Reshaping a nanobody against an ArsR-family regulator

The target is a DNA-binding transcriptional regulator of the ArsR family from Actinomadura, and the binder is a 116-residue nanobody.

Target sequence: MPDQATSSSLPEPELRCGAVVEPPSEKLREFLRGLASEQRQQMLELFAGGVELTVGTVAERLGVGQSNASQQLAVLRRGGLLTSRKDGKQVRYRVDTRSVERSLTELQAYLRTCCPPQDDNAADA

Starting nanobody: EVQLVESGGGLVQAGGSLGLSCSASGLTVKSSVMGWYRQAPGKQREFVARILRSGITDYADTVKGRFTISRDNAKNTVYLQMNSLKPEDTAVYYCSSDALLGKSYWGQGTLVTVSS

Folding the sequences together gives this model.
């Protein structure tokens, strides 16, 4: 079944071997946007230790308005840094560990985009 | 390996003061979110205080105005100054290093007993 040779010529390499490097996914870009702000970095630290916090508590602890805290928490949620759940009338946030780990894996893969190893005869010595 | 070692616990009369210390090794206090938690017999461990990497401090409502968390980055040590102590502050106090990902690290605890 060698008729798939043309499809196997499709990109497998990551490093700059003349191939077009794919841009980060939209999810990865939102993750990076979430981390890019000093205010949001400080806000994230409040969630260390796996705690779950309301918008009001975050606002109080950072000394910011509730509208501002709500907007910034939404940016962190869109970026997959936080997840939320409803608790009655309140929304509670916590770190979204799995989403962060997926984004870190994608970021690492993007940054390590490379050509295949130059040792093309390494199939089996 | 991370080690957190609390000290300074003891018996104190209500209204008194006590200072706790937490020596850290295997991590840098300046670069960590450090905290104090406590556990009374038969109760769940509860948050007391934390200090963020930025230096922002955070306290449980039950201790605000009476307890102060601080750190000495040169000594890689975190402190909890406890003033105006009450019998309900009686607990084992634990130092922590809290992470956004992964597990928090905990010390062995130091017992604080506040007698009336």
């Amino acid at each position: 079944m060698p008729d798939q040779a043309t499809s196997s010529s499709l990109p497998e390499p990551e490093l700059r071997c003349g191939a077009v490097v794919e841009p980060p996914s939209e999810k990865l870009r939102e993750f990076l946007r979430g981390l890019a702000s000093e205010q949001r970095q400080q806000m994230l630290e409040l969630f260390a230790g796996g705690v779950e916090l309301t918008v009001g508590t975050v606002a109080e602890r950072l000394g910011v308005g509730q509208s501002n805290a709500s907007q910034q928490l939404a940016v962190l949620r869109r970026g997959g840094l936080l997840t939320s759940r409803k608790d009655g009338k309140q929304v509670r946030y916590r770190v979204d560990t799995r989403s962060v780990e997926r984004s870190l894996t994608e970021l690492q893969a993007y940054l390590r985009t490379c050509c295949p190893p130059q040792d093309d005869n390494a199939a089996d010595a | 390996e991370v080690q957190l070692v609390e000290s300074g616990g003891g018996l104190v009369q209500a209204g008194g003061s006590l200072g706790l210390s937490c020596s850290a090794s295997g991590l840098t206090v300046k670069s960590s979110v450090m905290g104090w938690y406590r556990q009374a017999p038969g109760k769940q461990r509860e948050f007391v205080a934390r200090i963020l990497r930025s230096g922002i401090t955070d306290y449980a409502d039950t201790v605000k105005g009476r307890f102060t968390i601080s750190r000495d980055n040169a000594k890689n040590t975190v402190y909890l100054q406890m003033n105006s102590l009450k019998p309900e502050d009686t607990a084992v106090y634990y130092c922590s290093s809290d992470a956004l990902l992964g597990k928090s690290y905990w010390g062995q605890g130091t017992l604080v007993t506040v007698s009336s």

The site is mostly helical. One helical stretch of the target supplies E38, Q42 and L44 through F47, then gives way to a loop carrying A48, G49 and V51. Other helical segments contribute E60, R61 and L62, as well as T97, V100, E101 and L104, while V95 sits on a strand. Numbering runs sequentially along each chain, with no antibody scheme.

Every structure and binding outcome here is an in silico prediction, not a measurement. Each trial makes one or two replacements in the nanobody and is compared with the baseline, meaning the best design up to that point.

1. What's the likely effect of R53S in CDR2? A predicted gain in binding. The original arginine lies against the target's E45 and hydrogen bonds to it through the backbone. Serine keeps the backbone bond and trades the packing for another hydrogen bond to E45. A short hydroxyl side chain may meet this glutamate more neatly than a long, flexible one does. S53 joins the baseline.

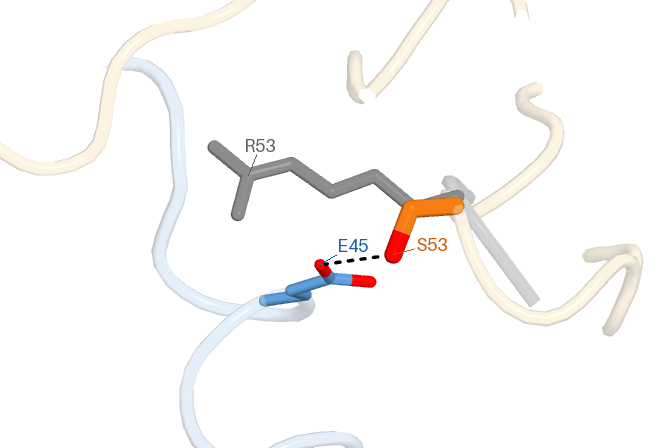
R53S beside the target's E45, with the old side chain in gray, the new one in orange and target residues in blue. Throughout, dashed lines are the polar contacts of just the one model drawn; the text follows the consensus of the predictions, so the two can differ.

2. Does the V33Y variant, altered in CDR1, lose affinity for the target? Yes, predicted affinity falls. Valine and tyrosine both rest against the target's E45 and A48, so the contacts alone don't explain the drop. The broad, rigid ring may be awkward to fit here, and it reaches no new partner in return. The baseline keeps V33.

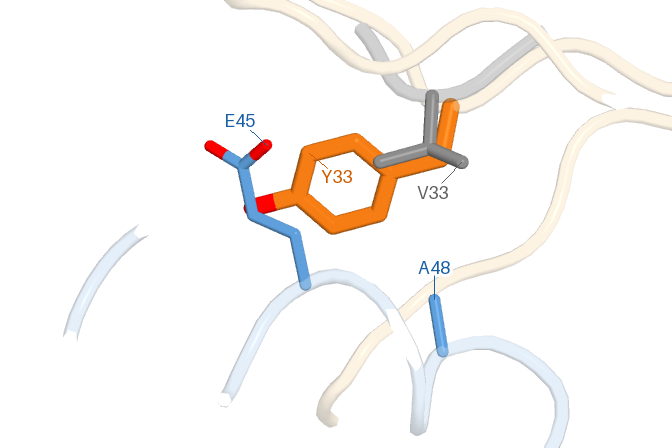
V33Y with the target's E45 and A48.

3. Does D58Q in CDR2 cost us anything in binding? No, modelled binding holds about level. Aspartate forms a salt bridge with the target's R61, whereas neutral glutamine only leans on it. Elsewhere, the binder's D98 loses touch with the target's G49. The salt bridge appears to be worth little overall, as is common for charge pairs exposed to water. With nothing gained, D58 stays.

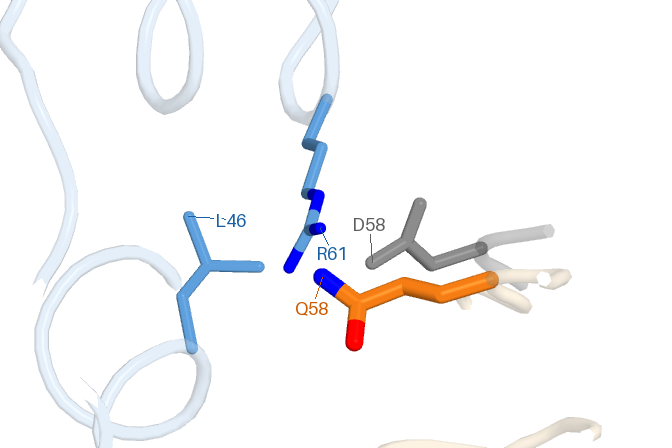
D58Q near the target's L46 and R61.

4. Do L100I and L101I, made together in CDR3, sacrifice binding strength? No, computed strength improves. At binder position 100, leucine touches the target's L44 and A48, while isoleucine touches L44, E45 and V95. At position 101, either residue sits against the target's T97 and V100. Isoleucine is just as greasy as leucine but branches closer to the backbone, a shape that may suit this largely nonpolar patch. Neither replacement is tested alone, so the credit goes to the pair, and both enter the baseline.

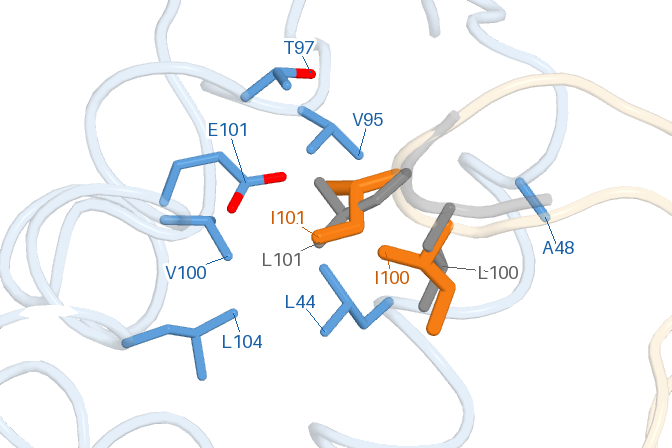
L100I and L101I among the target's L44, A48, V95, T97, V100, E101 and L104.

5. Would I101G in CDR3 likely compromise the binder's hold on the target? Yes, the predicted hold is far weaker. Isoleucine covers the target's T97 and V100, but glycine has no side chain and makes no lasting contact. Removing that nonpolar bulk probably leaves the patch uncovered, and glycine may also loosen the loop. The baseline retains I101.

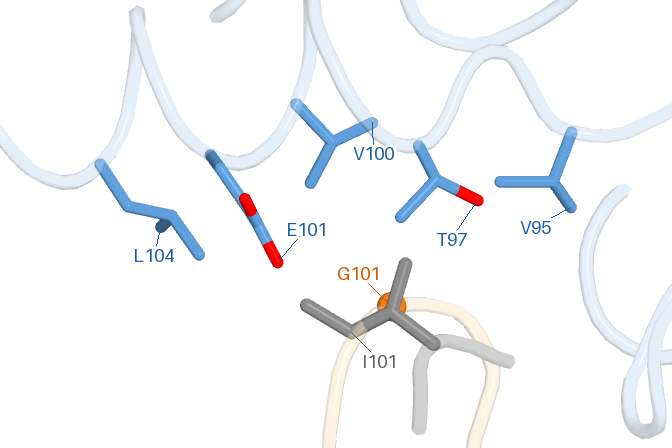
I101G facing the target's V95, T97, V100, E101 and L104.

6. Does D58V in CDR2 strengthen or weaken the complex? It is predicted to strengthen it. Valine gives up the salt bridge to the target's R61 but still lies against that residue. Glutamine gives up the same bridge with no benefit, so removing the charge is unlikely to be the whole story. Arginine has a hydrocarbon stem beneath its charged tip, and a compact nonpolar neighbor may complement it better than either polar one. V58 is carried forward.

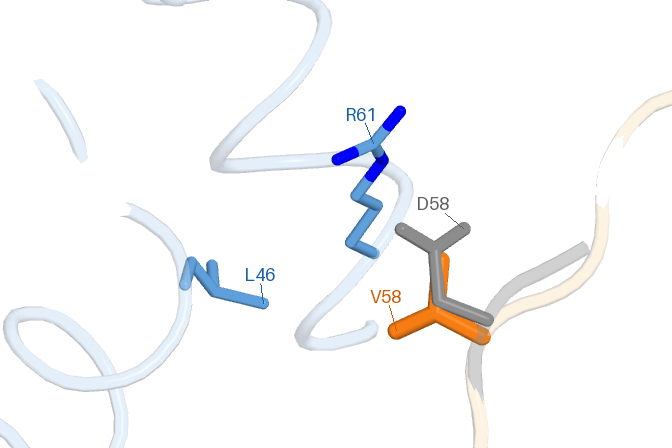
D58V alongside the target's L46 and R61.

7. What's the likely effect of combining I100R and I101T in CDR3? A large loss in predicted binding. In the baseline, these isoleucines span the target's L44, E45, V95, T97 and V100. The variant has no reliably modelled position on the target, so its contacts can't be described. Bringing a charge and a hydroxyl to a mostly nonpolar surface is plausibly costly, though we can't say which does more harm. Both isoleucines remain.

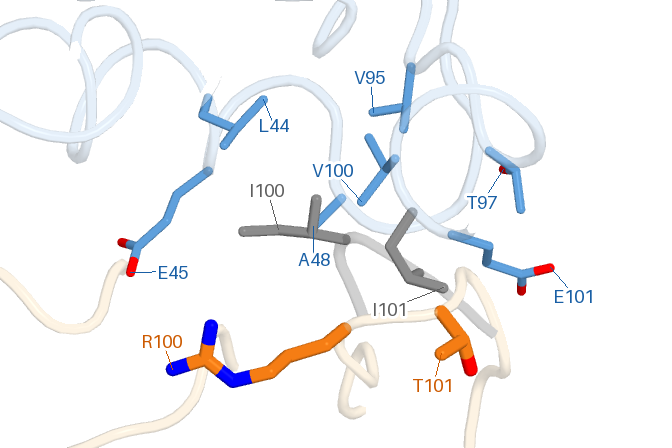
I100R and I101T laid onto the earlier design's pose, with the target's L44, E45, A48, V95, T97, V100 and E101.

8. Does the S54G variant, altered in CDR2, lose affinity? No, expected affinity is about the same. Serine rests on the target's Q42, while glycine only grazes E45. The contact with Q42 therefore seems to add little, in contrast to the packing that glycine removes at binder position 101. The baseline keeps S54.

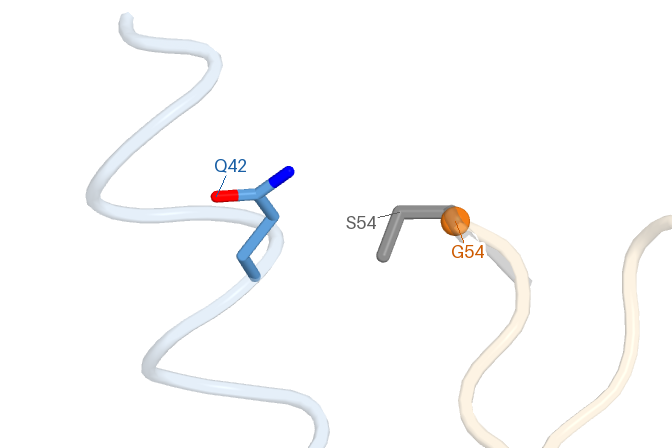
S54G next to the target's Q42.

9. Does D98W in CDR3 cost us anything in binding? Yes, the model predicts weaker binding. Tryptophan meets the same target loop residues as aspartate, A48 and G49, despite being much larger. Meanwhile, the binder's R50 loses its hydrogen bond to the backbone of the target's L46. The ring may nudge the interface enough to disturb that bond. D98 stays in place.

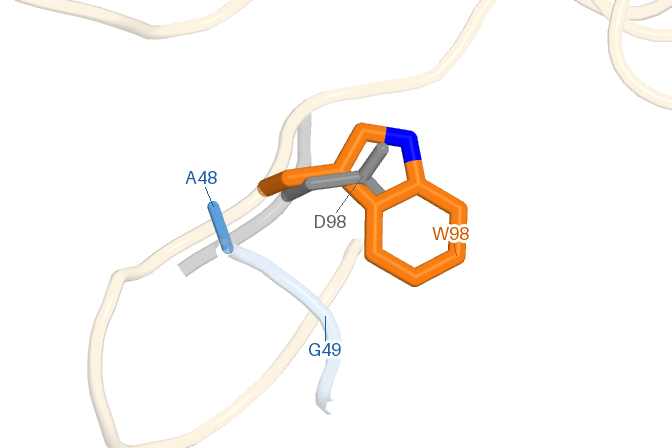
D98W against the target's A48 and G49.

10. Does S53R, restoring the original CDR2 residue, sacrifice binding strength? Yes, computed strength drops. Arginine keeps the backbone hydrogen bond to the target's E45, packs against it and this time even forms a salt bridge, in place of serine's additional hydrogen bond. The result agrees with the first trial, now on a different baseline. Pinning down a long arginine and stripping water from two charges may cost more than the bridge returns. S53 is retained.

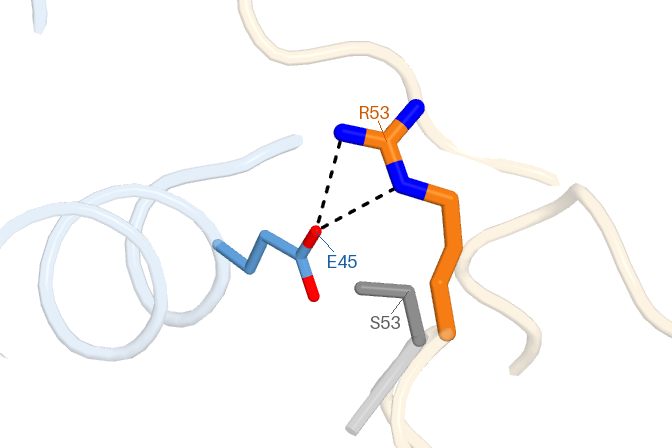
S53R with the target's E45.

11. Would L52N and I56L, both in CDR2, likely compromise the binder's hold? Yes, the hold probably loosens. Leucine at 52 lies against the target's E45 and L46, and asparagine keeps only E45. Position 56 makes just glancing contact either way, with the target's Q42, R61 and L62 before and L46, R61 and L62 after. Putting a polar amide where leucine sat is a plausible cause, but the two replacements aren't separated. Neither is kept.

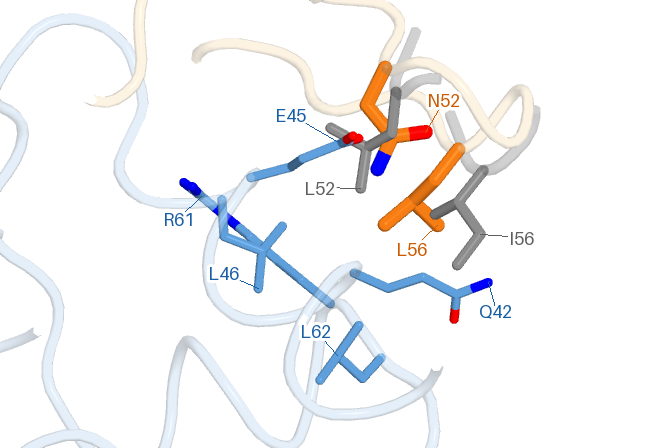
L52N and I56L near the target's Q42, E45, L46, R61 and L62.

12. Does S104R in CDR3 strengthen or weaken the complex? It weakens the modelled complex. Serine only brushes the target's G49, whereas arginine presses against it and hydrogen bonds to its backbone. At the same time, the binder's D98 loses its contact with G49. Arginine may be displacing an existing interaction while paying to immobilize its long side chain. The baseline keeps S104.

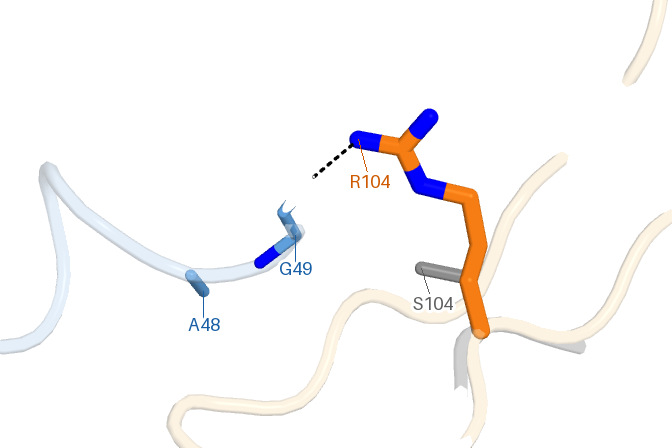
S104R beside the target's A48 and G49.

13. What's the likely effect of V58Q in CDR2 together with A99W in CDR3? A predicted loss in binding. Glutamine touches the target's R61 just as valine does, and tryptophan preserves alanine's backbone-to-backbone hydrogen bond with the target's G49 without adding a contact. The binder's L52 also slips off the target's L46. Earlier trials suggest that valine suits position 58 better than glutamine, so the tryptophan can't be assigned the blame by itself. Both replacements are dropped.

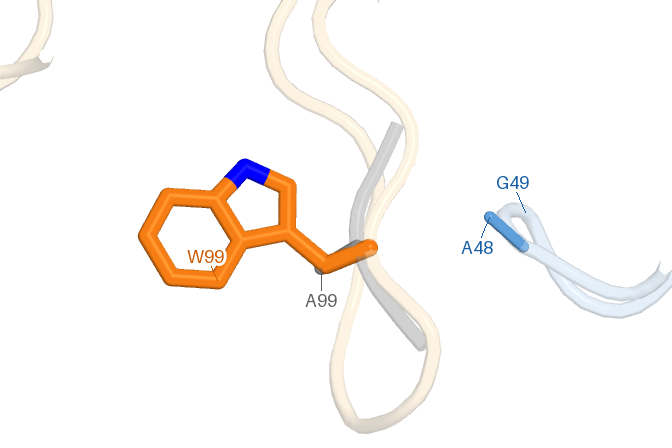
A99W at the target's A48 and G49.

14. Does the L52I variant, altered in CDR2, lose affinity? No, predicted affinity is roughly preserved. Isoleucine stays on the target's E45 and exchanges L46 for Q42, while the salt bridge between the binder's framework K64 and the target's E60 disappears. Position 52 seems to accept either of these nonpolar shapes, even without the L46 contact. L52 remains in the baseline.

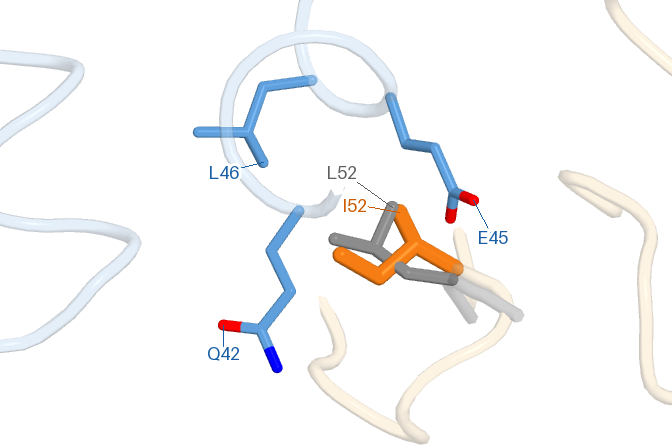
L52I with the target's Q42, E45 and L46.

15. Does V33L in CDR1 cost us anything in binding? No, it gains binding in the model. Valine touches the target's E45 and A48 and leucine only E45, but the surrounding interface shifts. The binder's framework F47 now meets the target's R61, its R50 gains a hydrogen bond to the backbone of E45, and its L52 moves from L46 to Q42. The binder's S54 leaves Q42, and its K64 loses the salt bridge to E60. Leucine's modest extra length may seat the binder better in a way that tyrosine's ring does not. L33 is kept.

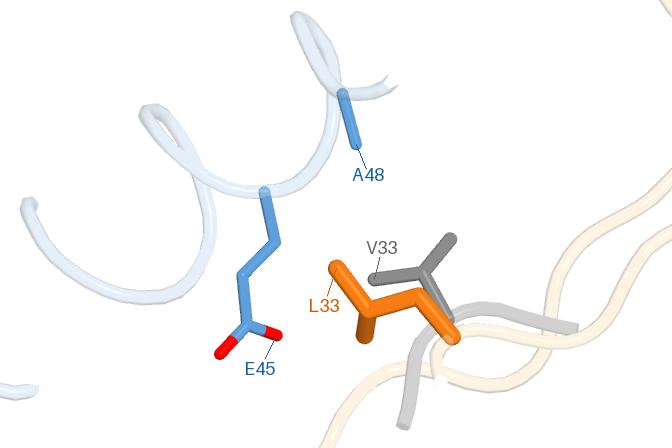
V33L with the target's E45 and A48.

The best design overall carries V33L, R53S, D58V, L100I and L101I. Its predicted binding is far better than that of the starting nanobody, and its interface is modelled with confidence.

Final nanobody: EVQLVESGGGLVQAGGSLGLSCSASGLTVKSSLMGWYRQAPGKQREFVARILSSGITVYADTVKGRFTISRDNAKNTVYLQMNSLKPEDTAVYYCSSDAIIGKSYWGQGTLVTVSS

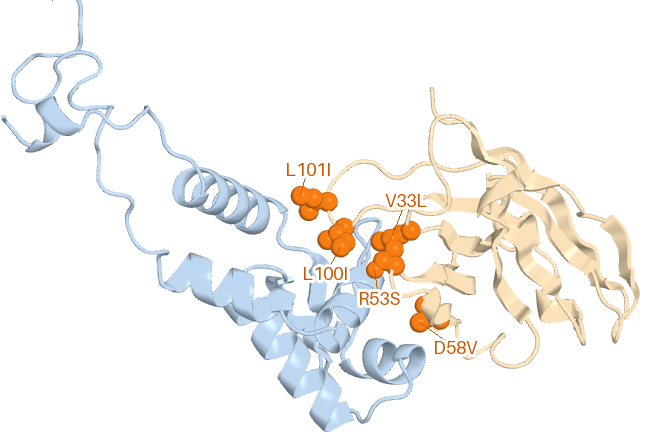
The whole final complex, with the target in pale blue, the binder in pale orange and the side chains that differ from the start as orange spheres.

So what does this target want from a binder? The predictions favor nonpolar side chains at binder positions 100 and 101, where a pair of isoleucines covers the target's L44, E45, V95 and T97. Around the target's E45, they favor serine at binder position 53, leucine at 33, and leucine or isoleucine at 52. At position 58 they prefer valine, which ends up against the target's L46 and R61. The target's backbone offers anchors too: the binder's R50 hydrogen bonds to it at E45, L46 and A48, and the backbone of the binder's A99 pairs with G49.

The predictions argue most strongly against glycine at binder position 101 and against making 100 and 101 polar together. They also disfavor tyrosine at 33, tryptophan at 98 and arginine at 53 or 104. Although the site carries several charged residues, well-fitted nonpolar side chains and hydrogen bonds appear to serve the modelled complex better than salt bridges do.